The target is PhoU, an accessory protein of the phosphate-specific transport system, from Cyanophyceae. The sequence shown may be one domain of it.

Target sequence: MTISYSLNESKQFKHRSRRLEQDLLLMGALVEQSFRLAHSSLFQREIGAAEQIPQIDRKIDRFYHQIEIECAELMAIVSPAAQDLRRLSAFMQMVRDLERIGDYAKDISEISLKLFPYPVAHPCLPAIEQMSHHARAMLEASLAALSNLDGTAGPTVHKLDDVVDRAYDEIYQTLASQRNLQGSVEPTILLALTIRHLERMADHATNIAYRVTFIVTGSRKLVKDKGNG

The binder is a nanobody (VHH) with this starting sequence: QVQLVESGGGLVQAGGSLRLSCAASGSIGRINQMGWYRQAPGKERELVAAILSSGYTYYADSVKGRFTISRDNAKNTVYLQMNSLKPEDTAVYYCNFAIRRRSGGVTYNEQYWGKGTPVTVSS

Residues are numbered sequentially along each chain, without an antibody numbering scheme. The site consists mainly of two stretches of the target, both mixing helix and loop. The first runs from F43 to E51 and includes the charged R45, E46 and E51. The second runs from F116 to H133 and offers nonpolar surface around F116, P117, P119 and P126, along with the acidic E129.

All structures and binding outcomes described here come from computation, and none has been measured. Each variant is built on and compared with the reference, the best design up to that point.

## Variant 1: position 54

A swap of S to H at position 54, in the binder's CDR2, makes predicted affinity much lower. In the reference, S54 forms a hydrogen bond with target E46. The variant cannot be placed reliably on the target, so its contacts are unknown. A small hydroxyl suits a nearby carboxylate, and the larger histidine ring may not fit the same space. The starting design remains the reference.

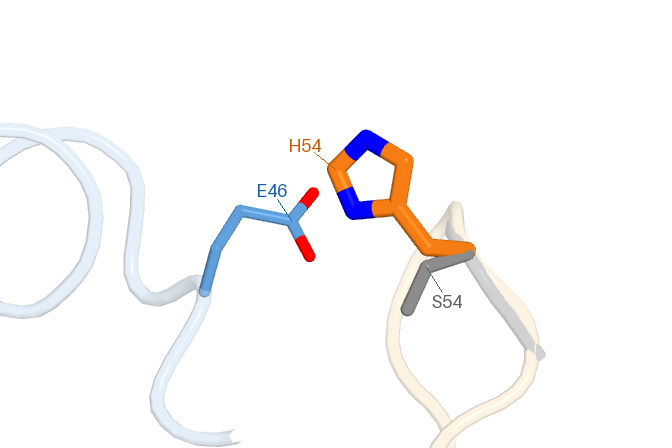
S to H at position 54 is overlaid on the earlier design's pose near target E46, with the old side chain gray, the new one orange and the target's residues blue. These views use one predicted model apiece and draw its polar contacts as dashes; the description keeps to bonds found in a majority of the models.

## Variant 2: position 33

With Q to W at position 33, in CDR1, the nanobody is predicted to bind far worse. Binder Q33 links the two stretches of the site, hydrogen bonding to target R45 while resting against target F116. No dependable binding arrangement emerges for the variant. Tryptophan is much bulkier and lacks the amide oxygen that can accept a hydrogen bond from arginine, and either difference could explain the result. Q33 stays.

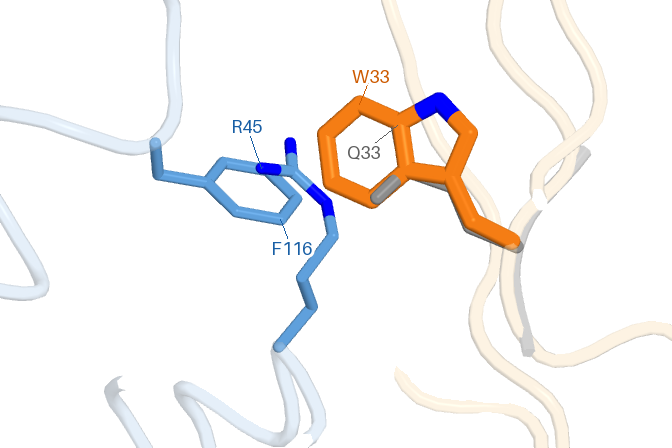
Q to W at position 33 is laid onto the earlier design's pose, with target R45 and F116.

## Variant 3: position 99

Predicted affinity rises after a swap of I to L at position 99, in CDR3. Neither side chain keeps a steady contact with the target, so the contacts do not explain the gain. Leucine branches farther from the backbone than isoleucine and may let the loop settle differently, but that is conjecture. L99 is carried forward in the new reference.

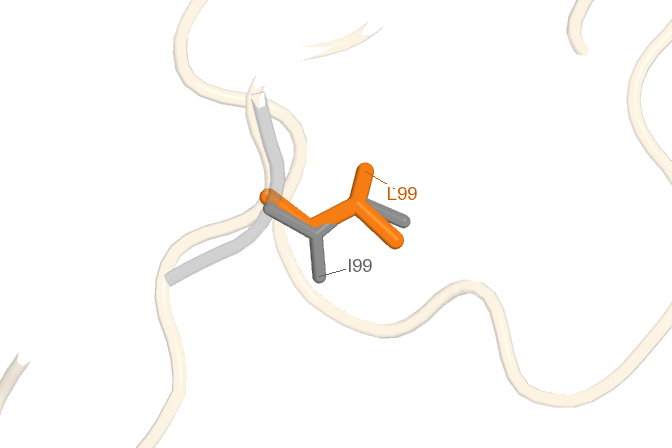
I to L at position 99 is shown, with no target residue near enough to draw.

## Variant 4: position 53

Swapping S to E at position 53, in CDR2, is predicted to diminish binding greatly. Like its neighbor S54, binder S53 hydrogen bonds to target E46 in the reference. The variant's placement is too uncertain to assign contacts. Glutamate removes a hydrogen bond donor and would bring a negative charge beside E46, making repulsion a likely cause. The swap is dropped.

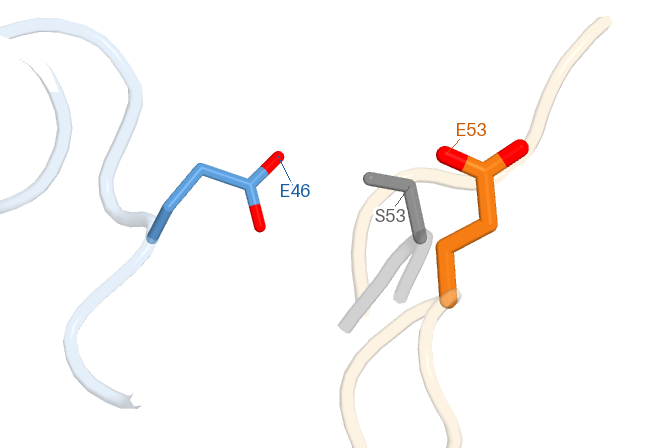
S to E at position 53 appears beside target E46.

## Variant 5: position 33

Q to W at position 33 is now made on the reference carrying L99, and predicted affinity falls sharply. Binder Q33 still bonds to target R45 and touches target F116 in this reference, while the tryptophan variant again has no reliable placement. The same outcome in two backgrounds suggests that the large ring itself is a poor fit here. The reference is unchanged.

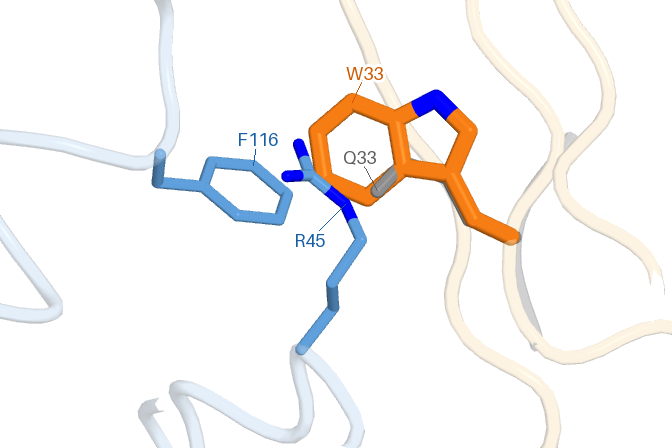
Q to W at position 33 is superimposed on the earlier design's pose near target R45 and F116.

## Variant 6: positions 54 and 109

Together, S to D at position 54 in CDR2 and N to Y at position 109 in CDR3 are expected to hurt binding severely. In the reference, binder S54 hydrogen bonds to target E46, and binder N109 to the backbone of target F43. The modelled complex is too uncertain to show what replaces these bonds. Aspartate could repel E46, and tyrosine could be too large for the space near F43, but this variant does not separate the two effects. Neither swap is kept.

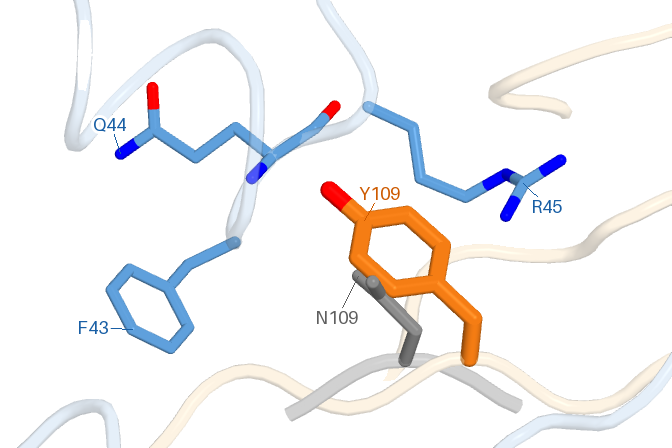
N to Y at position 109 is shown with target F43, Q44 and R45.

## Variant 7: position 98

A to V at position 98, in CDR3, is predicted to boost binding. Binder A98 only grazes target R45, whereas V98 rests against it. Arginine has a nonpolar stem beneath its charged tip, and the extra methyl groups of valine plausibly fill a small gap beside it. V98 joins L99 in the reference.

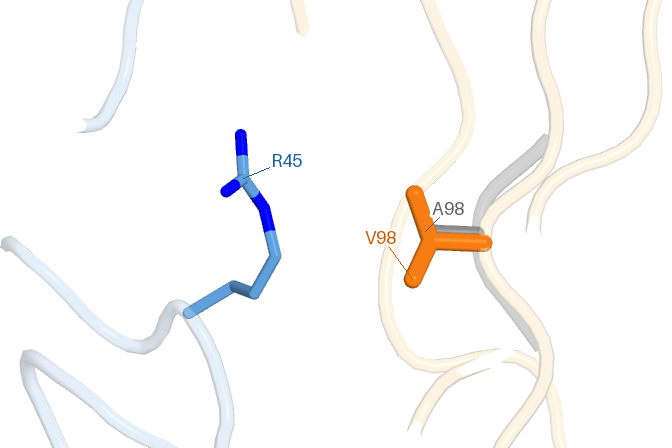
A to V at position 98 is drawn next to target R45.

## Variant 8: positions 33 and 111

The variant combining Q to W at position 33 in CDR1 with Q to F at position 111 in CDR3 is predicted to bind much worse. In the reference, Q33 keeps its contacts with target R45 and F116. Binder Q111 hydrogen bonds to the backbone of target P119 and lies against target V120 and A121.

The variant yields no trustworthy binding geometry. A phenylalanine side chain cannot make the bond to P119, but W33 alone has already caused a large predicted loss, so the effect of F111 remains unknown. Both swaps are discarded.

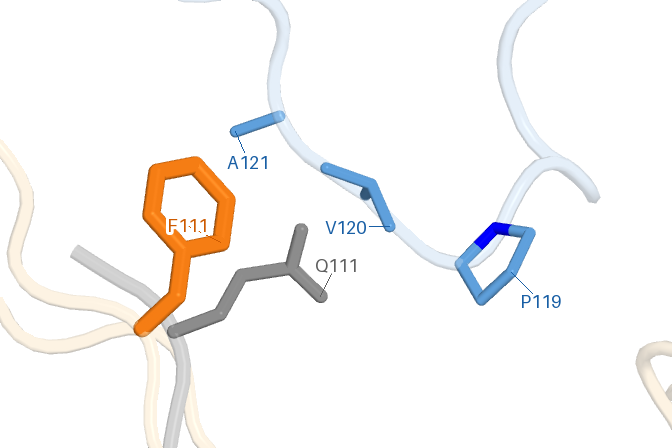
Q to F at position 111 is overlaid on the earlier design's pose, with target P119, V120 and A121.

## Variant 9: positions 50 and 54

Two CDR2 swaps, A to Y at position 50 and S to T at position 54, leave predicted affinity far lower. In the reference, binder A50 sits against target F116 and binder S54 bonds to target E46. The new contacts cannot be assigned with confidence. Threonine retains a hydroxyl, while tyrosine adds a whole ring where a methyl group already reaches the target. Crowding at position 50 is therefore plausible, although the added branch at position 54 could also matter. The reference stands.

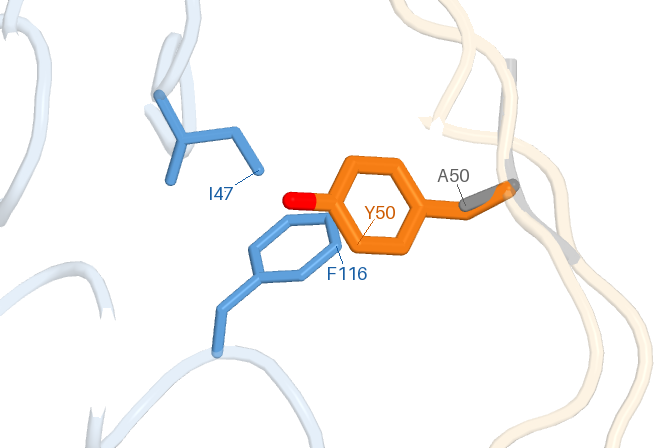
A to Y at position 50 is laid onto the earlier design's pose beside target I47 and F116.

## Variant 10: position 58

On swapping Y to K at position 58, in CDR2, predicted affinity falls steeply. Binder Y58 lies against target I47 and F116, nonpolar residues from the two stretches of the site. The lysine variant has no well-defined position on the target. A flexible, charged chain is probably a poor substitute for a broad aromatic face on this patch, even though the site also holds acidic residues. Y58 is retained.

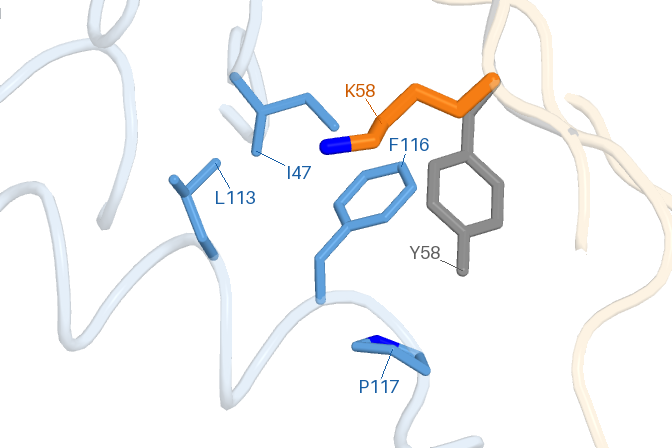
Y to K at position 58 is superimposed on the earlier design's pose among target I47, L113, F116 and P117.

## Variant 11: positions 101 and 109

With R to Y at position 101 and N to L at position 109, both in CDR3, predicted affinity is higher. Position 101 has no lasting target contact before or after. Position 109 exchanges a hydrogen bond to the backbone of target F43 for contact with target R45 and V120, where leucine may suit the arginine stem and the nonpolar valine.

Other contacts shift as well. Binder R102 gains a salt bridge with target E129, the backbone of binder G105 hydrogen bonds to target H133, and binder V106 meets target P126. Meanwhile, binder S53 loses its bond to target E46, V98 leaves target R45, and R100 loses its bond to the backbone of target F43.

This pattern suggests that CDR3 resettles along the helix bearing P126, E129 and H133. Neither swap can be credited alone, and both enter the reference alongside V98 and L99.

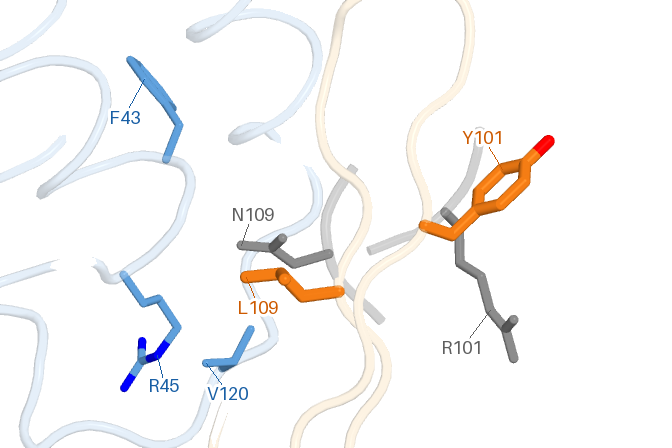
N to L at position 109 and R to Y at position 101 are shown with target F43, R45 and V120.

## Variant 12: positions 52 and 106

Pairing L to E at position 52 in CDR2 with V to L at position 106 in CDR3 is expected to hurt binding. Binder L52 rests against target E46 and F116. E52 still touches E46 and adds contact with target I47, including a hydrogen bond to its backbone, but it loses F116 and puts a negative charge close to that of E46. Binder L106 touches the same target residues as V106, namely P126, E129 and Q130.

Elsewhere, the hydrogen bond to the backbone of target Q44 passes from binder N32 to R100, and binder Q111 moves its bond from the backbone of target V120 to that of P119. Binder T107 gains contact with target F43, while L109 loses target V120. Repulsion and lost nonpolar contact at position 52 seem the likelier cause, though the swaps are not tested separately. Neither is carried forward.

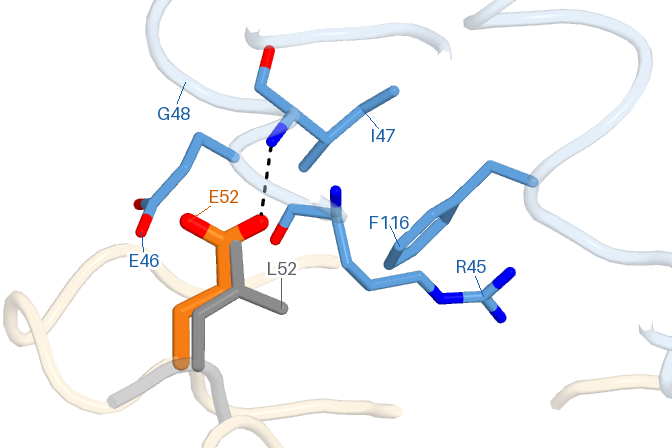
L to E at position 52 appears with target R45, E46, I47, G48 and F116.

## Variant 13: position 29

G to S at position 29, in CDR1, leaves predicted affinity about the same. Neither residue engages the target consistently, which fits a position outside the interface with room for a small side chain. The reference keeps G29.

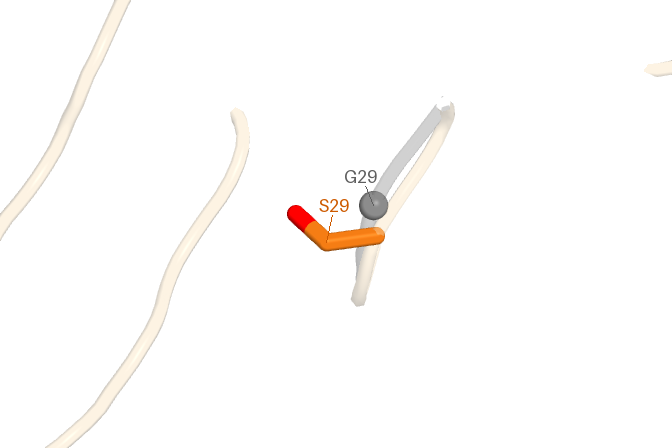
G to S at position 29 is shown, with no target residue within drawing range.

## Variant 14: position 30

After a swap of R to S at position 30, also in CDR1, the nanobody is predicted to bind about as well as the reference. Neither side chain makes a persistent target contact, so the positive charge here appears dispensable. Binder R100 gains a hydrogen bond to the backbone of target Q44, without a clear predicted benefit. The swap is not adopted.

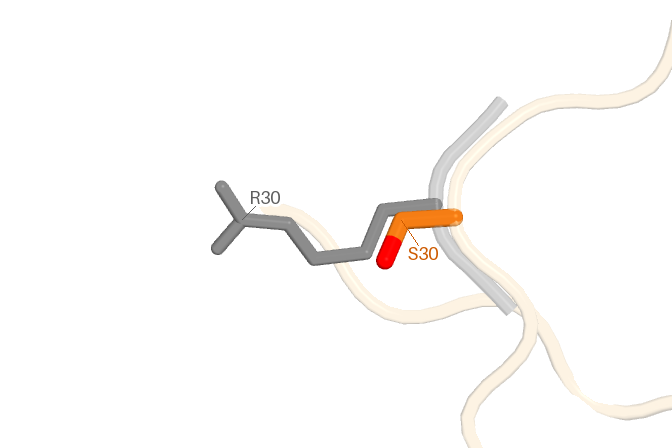
R to S at position 30 is shown, with no target residue close enough to include.

## The final design

The best design is variant 11, which is predicted to bind far better than the starting nanobody and has a confidently modelled interface. All its swaps lie in CDR3: A to V at position 98, I to L at position 99, R to Y at position 101 and N to L at position 109.

Final sequence: QVQLVESGGGLVQAGGSLRLSCAASGSIGRINQMGWYRQAPGKERELVAAILSSGYTYYADSVKGRFTISRDNAKNTVYLQMNSLKPEDTAVYYCNFVLRYRSGGVTYLEQYWGKGTPVTVSS

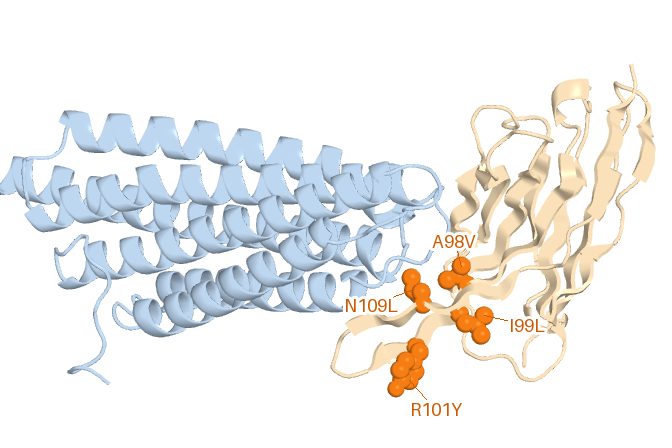
The whole final complex shows the target in pale blue and the binder in pale orange, with side chains that differ from the start as orange spheres.

## What the predictions favor

The predictions favor a binder that covers target F116 and its neighbors with closely fitting, largely nonpolar side chains. In this nanobody that means a small A50, aliphatic L47 and L52, and aromatic Y58, with framework Y37 and W113 against target P119. Neutral hydrogen bonding groups serve the first stretch of the site, where binder N32 meets the backbone of target Q44, Q33 meets target R45, and Y56 meets target E51.

In CDR3, they favor moderately sized nonpolar side chains. V98 and L109 both end up against target V120, and L109 also touches R45, although its predicted benefit is seen only together with Y101. Leucine is preferred to isoleucine at position 99 despite having no steady contact. The rest of the loop follows the second stretch, with positive R102 and polar T107 at target E129, G105 at target H133, V106 and Y108 on target P126, and Q111 at target P119 and V120.

The predictions argue against tryptophan at binder position 33, lysine at 58 and acidic side chains near target E46. The evidence on acids is direct for position 53 and comes from paired swaps for 52 and 54, as does the case against a large ring at 50. Serine remains the best-supported choice at 53 and 54, even though neither keeps its bond to E46 in the final model.